# Refining a nanobody against a phage ABA sandwich protein

Near the end of the target's sequence, a helix presents a phenylalanine, a broad, oily ring for a binder to settle against. The target is a bacterial phage ABA sandwich domain-containing protein, possibly just one domain of it, and the binder is a nanobody of 118 residues.

Target sequence: MHPEIRKILSQKDIEWYGDLEDDCSARWAGLILRAEMMDDDRWWWAVSDAKNDLLEIDSSNNHDLICKTATSARTRAETAAKEYIHSFLGL

Starting nanobody: QVQLVESGGGLVQAGGSLRLSCVVSGSDVRILMGGWYRQAPGKQRELVAAILPSGILLYVDSVKGRFTISKDNAKKTVYLQMNSLKPEDTADYFCNLAVYGGSYLEVWGQGTQVTVSS

The two are predicted to dock like this:
Amino acid sequence: MHPEIRKILSQKDIEWYGDLEDDCSARWAGLILRAEMMDDDRWWWAVSDAKNDLLEIDSSNNHDLICKTATSARTRAETAAKEYIHSFLGL
Amino acid sequence: QVQLVESGGGLVQAGGSLRLSCVVSGSDVRILMGGWYRQAPGKQRELVAAILPSGILLYVDSVKGRFTISKDNAKKTVYLQMNSLKPEDTADYFCNLAVYGGSYLEVWGQGTQVTVSS
């Protein structure tokens, strides 16, 4: 395990921008994370590859759990982004 | 459908150089991430270098300044340039790519042996 790689992946500083209670985004490790309110108490989130036409890596549509809050959606997007990178690196 | 072919390994004297190539087959395939790993006999496979989305490059300390990872999407190839080789670099080197070609896939190559003699 490489400490430098672990430090990059130990994110406490994913900065979200936009309207945090309606439609917001973040950039991390070359990925774009999105969280967007769809209906009352229903949020969509997604993780996309910034350099490949926003190719969707994962989203709430691929999971059964419904995110009811903005914070939950952002947390799920962050987890999915970390799992994508971490799994590839074998961490 | 999607296959990886590694090449460029061989026998080289200490201080020498080798360039490993990792070519992915298939039309409309894009390389999202790439990594080179190595495994010496009796040891676990370890990451050597990786290229992440947006072009972020990662190297293990033992190869920094000597090895360079790069990607050429037009040729569907990821390279590892290995300079100032040491006997400790002797291992099977494996390429792992995350690619997209209608769906997401992770593909491993068969490995290419690098042997550095003193």

Every structure and every effect on binding described here comes from computation, not experiment. Numbering runs sequentially along each chain rather than following an antibody scheme.

In the starting model, the binder's Met33, Tyr37 and Ala98 gather around that ring, the target's Phe88. The binder's CDR2 loop lies against the target's Ala29, Gly30 and Leu31 and nearby helices. Each round changes the binder, starting from the best design so far.

## Tyrosine 104 to tryptophan and glutamate 106 to methionine

Predicted binding is about the same with these two CDR3 changes, and neither is kept. Tyr104 rests on the target's Tyr84, while Glu106 only grazes its Ser87 and Phe88. The variant cannot be placed reliably, so its contacts are unknown.

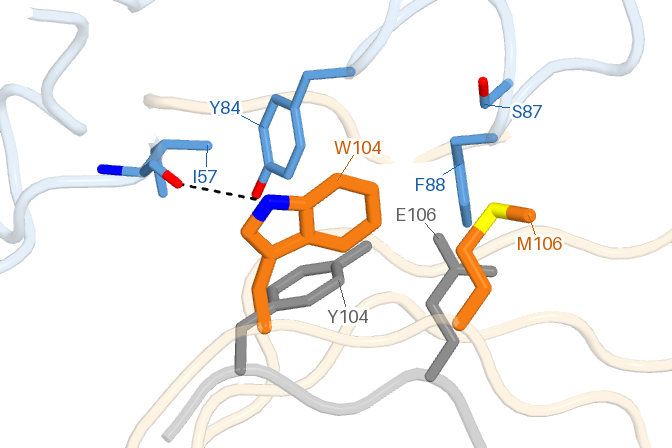
Tyrosine 104 to tryptophan and glutamate 106 to methionine near the target's Tyr84, Ser87 and Phe88, with old side chains gray, new ones orange and target residues blue. Dashes in these pictures mark polar contacts in a single prediction; some don't hold up in repeat predictions, and the text doesn't count them.

## Serine 54 to aspartate

Predicted binding is stronger with this CDR2 change, which carries forward. Serine only brushes the target's Ala29, Gly30 and Lys51, whereas aspartate sits against Ala29 and Gly30, suggesting a closer fit. Elsewhere, the binder's Leu47 gains contact with the target's Leu89, and its Ile56 leaves the target's Ala29.

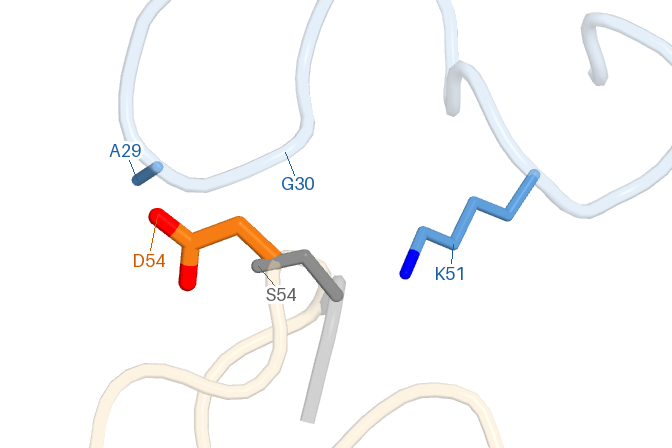
Serine 54 to aspartate beside the target's Ala29, Gly30 and Lys51.

## Leucine 32 to tyrosine and leucine 58 to valine

This pair ranks far lower in the prediction and is dropped. Leu32 in CDR1 touches the target's Asn52, and Leu58 in CDR2 touches its Ile5. With no dependable model of the variant, crowding by tyrosine and lost reach with valine are both possible.

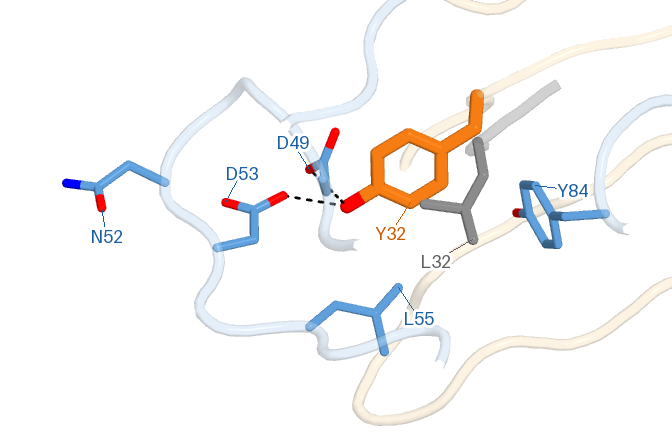
Leucine 32 to tyrosine near the target's Asp49, Asn52 and Leu55.

## Leucine 32 to arginine and aspartate 54 to proline

Computed binding goes down, so both changes are discarded. Arginine puts a charge where leucine meets the target's Asn52, and proline constrains the backbone beside its Ala29 and Gly30. The new arrangement is uncertain, and either change could be responsible.

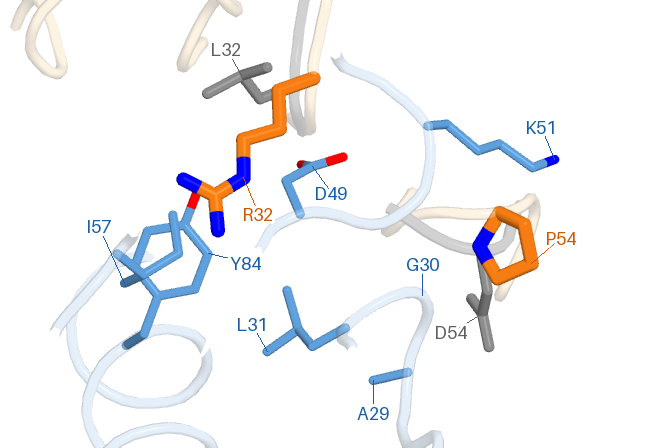
Leucine 32 to arginine and aspartate 54 to proline, laid onto the earlier design's pose, near the target's Ala29, Gly30 and Asp49.

## Aspartate 54 to methionine and leucine 58 to isoleucine

Together these changes are expected to hurt, and they are set aside. Methionine replaces the short acid at the target's Ala29 and Gly30 with a long nonpolar chain, while isoleucine alters the branching against its Ile5. No trustworthy pose emerges, and the effects cannot be separated.

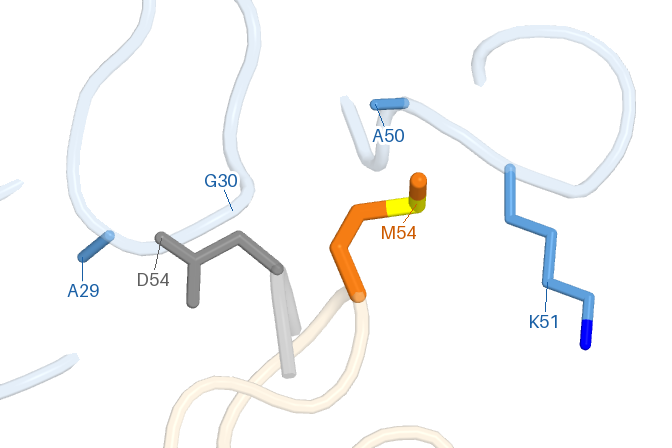
Aspartate 54 to methionine beside the target's Ala29, Gly30 and Lys51.

## Leucine 58 to phenylalanine

Predicted binding is weaker, and leucine stays. It meets the target's Ile5 in a patch of aliphatic helix residues. Phenylalanine is also hydrophobic, so its rigid, bulkier shape may be the difficulty, though its placement is unresolved.

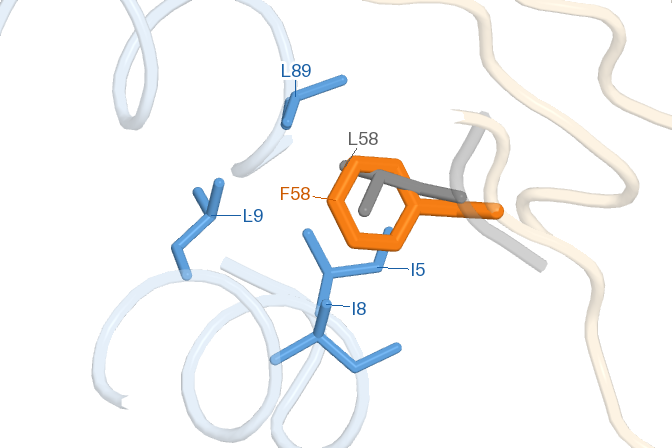
Leucine 58 to phenylalanine among the target's Ile5, Ile8, Leu9 and Leu89.

## Leucine 58 to tyrosine

Tyrosine comes out far behind in the prediction and is not adopted. No reliable structure shows what replaces leucine's contact with the target's Ile5, but a hydroxyl in these oily surroundings could compound the cost of a ring. Every variant tried at this position trails leucine, although only the aromatic changes are tested alone.

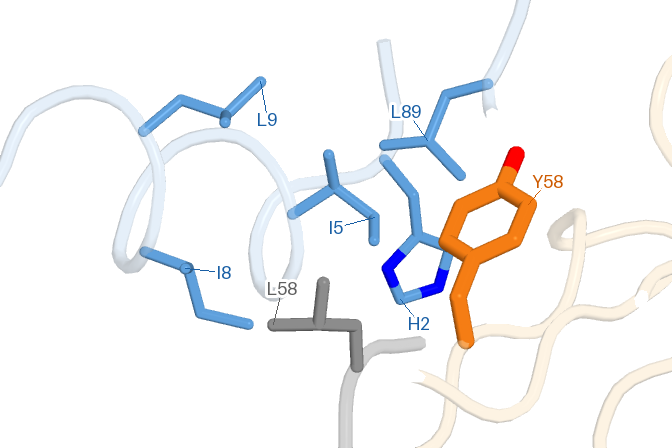
Leucine 58 to tyrosine near the target's His2, Ile5, Ile8 and Leu89.

## Glycine 35 to alanine and proline 53 to phenylalanine

The combination ranks lower in predicted binding and is left behind. Gly35 in CDR1 skims the target's Phe88, and Pro53 in CDR2 nestles against its Gly30 and Ile85. Both changes add bulk where room may be scarce, but the uncertain model implicates neither in particular.

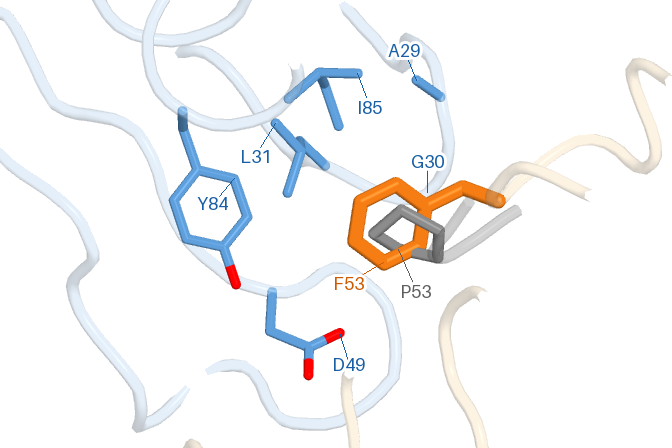
Proline 53 to phenylalanine near the target's Gly30, Leu31 and Ile85.

## Glycine 35 to arginine

Computed binding falls sharply, so glycine remains. With no side chain, glycine leaves room for the target's Phe88. The variant has no dependable pose, but a long, charged arginine plausibly intrudes on that hydrophobic space.

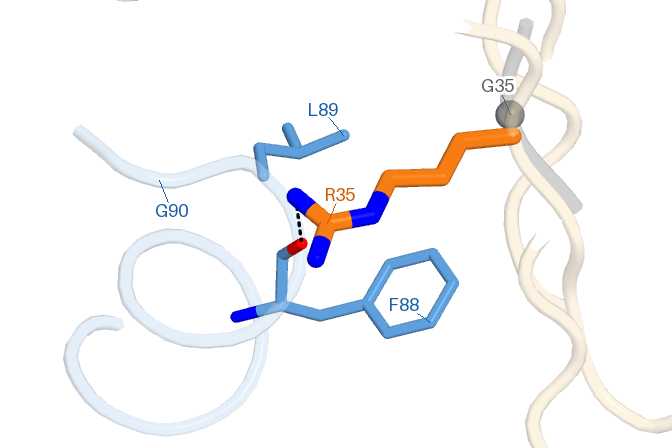
Glycine 35 to arginine beside the target's Phe88, Leu89 and Gly90.

## Methionine 33 to phenylalanine

This CDR1 change is expected to hurt badly and is dropped. Met33 fits among the target's Tyr84, Ile85 and Phe88. A flexible chain can probably follow that uneven surface better than a rigid ring, although the ring's position cannot be established.

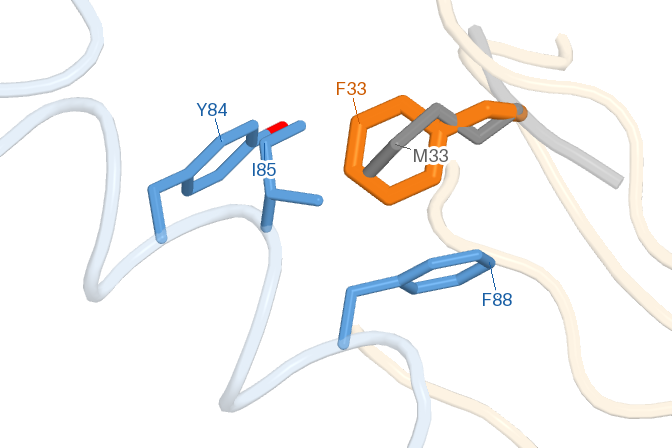
Methionine 33 to phenylalanine against the target's Tyr84, Ile85 and Phe88.

## Isoleucine 56 to lysine and tyrosine 100 to arginine

Predicted binding is weaker with this pair, and neither change survives. Ile56 in CDR2 lightly touches the target's Lys12, and Tyr100 in CDR3 leans on its Leu55. Repulsion between lysines or loss of aromatic packing could explain the result, but the variant's contacts are undetermined.

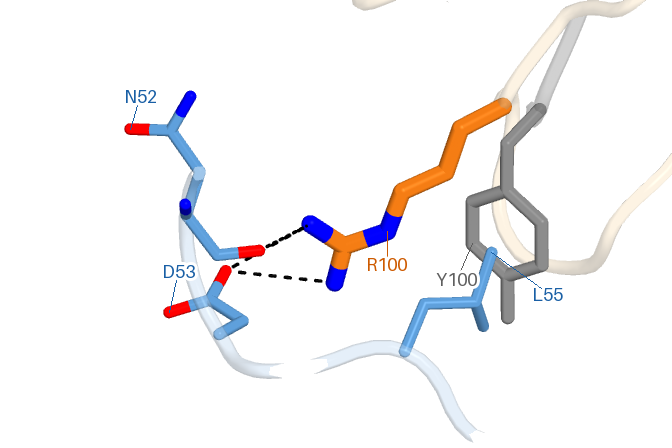
Tyrosine 100 to arginine near the target's Asn52, Asp53 and Leu55.

## Alanine 98 to leucine

Computed binding goes up, and this CDR3 change joins the best design so far. Alanine reaches only the target's Phe88, while leucine also reaches Tyr84, apparently filling spare hydrophobic space.

Other contacts shift too. The binder's Asp54 forms a salt bridge with the target's Lys12 but leaves its Gly30. The target's Asp49 gains a salt bridge from the binder's Arg30 and packing from its Leu32, while the binder's Glu46 and Leu47 lose contacts with the target's His2.

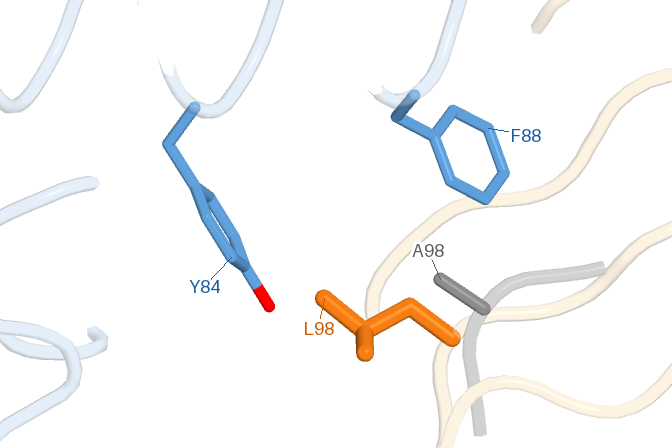
Alanine 98 to leucine beside the target's Tyr84 and Phe88.

## Glycine 34 to alanine and glycine 102 to tryptophan

The pair comes out ahead in the prediction, and both changes are kept. Before and after, position 34 in CDR1 only grazes the target's Phe88, and position 102 in CDR3 its Leu55. The binder's Pro53 gains the target's Leu31, its Tyr104 gains the target's Glu56, and its Ile56 loses the target's Lys12. Replacing flexible glycines may steady the loops, but neither change can be credited alone.

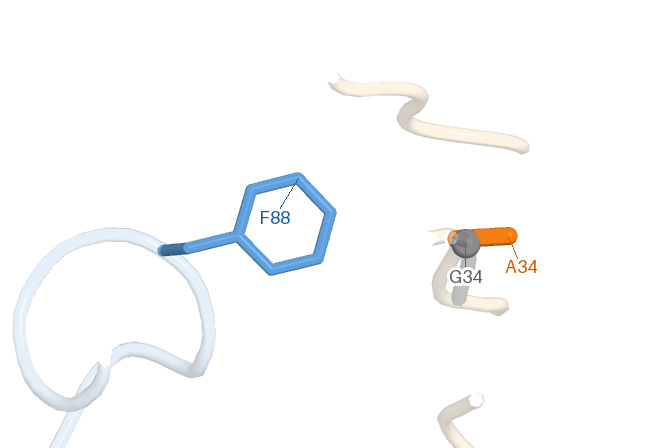
Glycine 34 to alanine near the target's Phe88.

## Aspartate 54 to tyrosine

Predicted binding is much weaker, so aspartate stays. Asp54 pairs with the target's Lys12, rests on its Ala29 and makes a backbone-to-backbone hydrogen bond with that alanine. Tyrosine cannot form the salt bridge and may crowd the loop, though its pose is uncertain. A compact acid seems to suit this spot, consistent with the serine, proline and methionine variants.

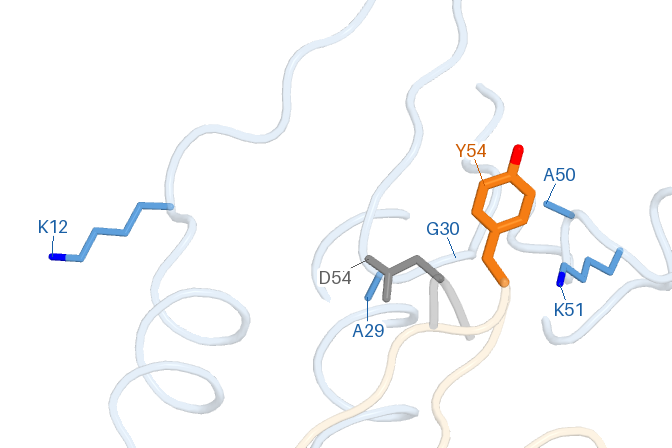
Aspartate 54 to tyrosine near the target's Lys12, Ala29 and Gly30.

## Glutamate 106 to glutamine

This change is expected to help and is retained. Both side chains merely brush the target's Phe88. The binder's Leu32 gains the target's Leu31, while its Tyr104 loses packing against the target's Asp49. Removing a negative charge may suit this acid-rich target, but the contacts offer no clear explanation.

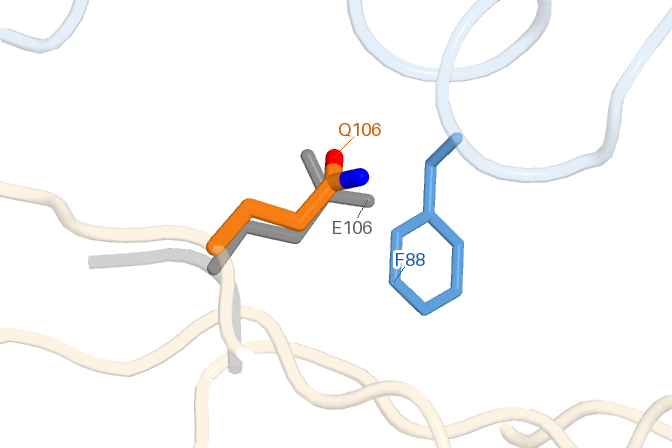
Glutamate 106 to glutamine near the target's Phe88.

## Alanine 34 to glycine and tyrosine 104 to phenylalanine

Computed binding drops steeply, and both changes are discarded. Ala34 has little contact with the target's Phe88. Tyr104 now lies along the target's Leu55, Glu56 and Ile57 and hydrogen-bonds to the backbone of its Asp49 and Leu55.

Losing the hydroxyl may break those bonds, whereas the earlier, tolerated tryptophan variant replaced a tyrosine not yet making them. Restoring glycine could also loosen CDR1, and the variant lacks a reliable model to settle the question.

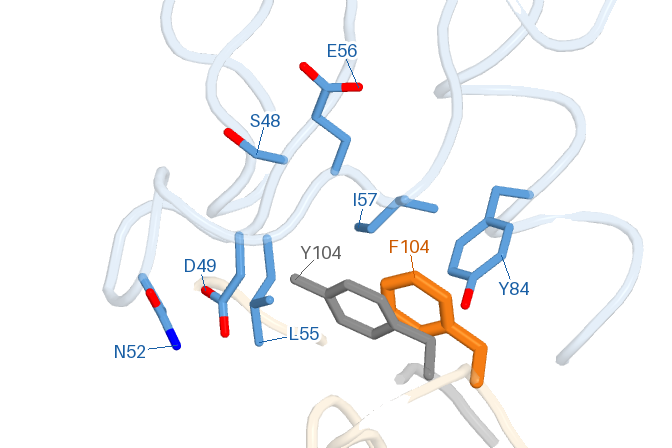
Tyrosine 104 to phenylalanine near the target's Asp49, Leu55, Glu56 and Ile57.

## What this target wants from a binder

The best design overall carries five changes: glycine 34 to alanine, serine 54 to aspartate, alanine 98 to leucine, glycine 102 to tryptophan and glutamate 106 to glutamine. Its predicted binding is far stronger than the starting nanobody's, and its interface is modelled with confidence.

Final nanobody: QVQLVESGGGLVQAGGSLRLSCVVSGSDVRILMAGWYRQAPGKQRELVAAILPDGILLYVDSVKGRFTISKDNAKKTVYLQMNSLKPEDTADYFCNLLVYGWSYLQVWGQGTQVTVSS

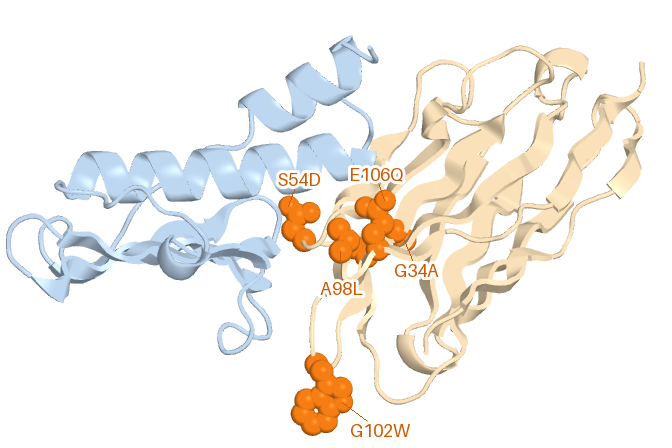
The whole final complex, with the target pale blue, the binder pale orange and side chains that differ from the start as orange spheres.

The predictions favor nonaromatic, hydrophobic side chains against the target's helices. The binder's Met33 and Leu98 cover the target's Tyr84 and Phe88, and its Tyr37 hydrogen-bonds to the backbone of Phe88. The binder's Leu58 now sits against the target's Ile8 and Leu89.

Around this core, the favored design places compact Pro53 against the target's Ala29 through Leu31, and acidic Asp54 by its Lys12. The binder's Leu32 meets the target's Leu31 and Asp49, while its Tyr100 and Tyr104 combine packing and hydrogen bonds around the target's Asp49 and Leu55. Glutamine is preferred to glutamate at binder position 106, and Ala34 and Trp102 are supported as a pair.

The predictions argue against aromatic rings at binder positions 33, 54 and 58, and against arginine in place of Gly35. On this target, they reward extra bulk where there appears to be room, as at position 98, and otherwise favor preserving the close fit.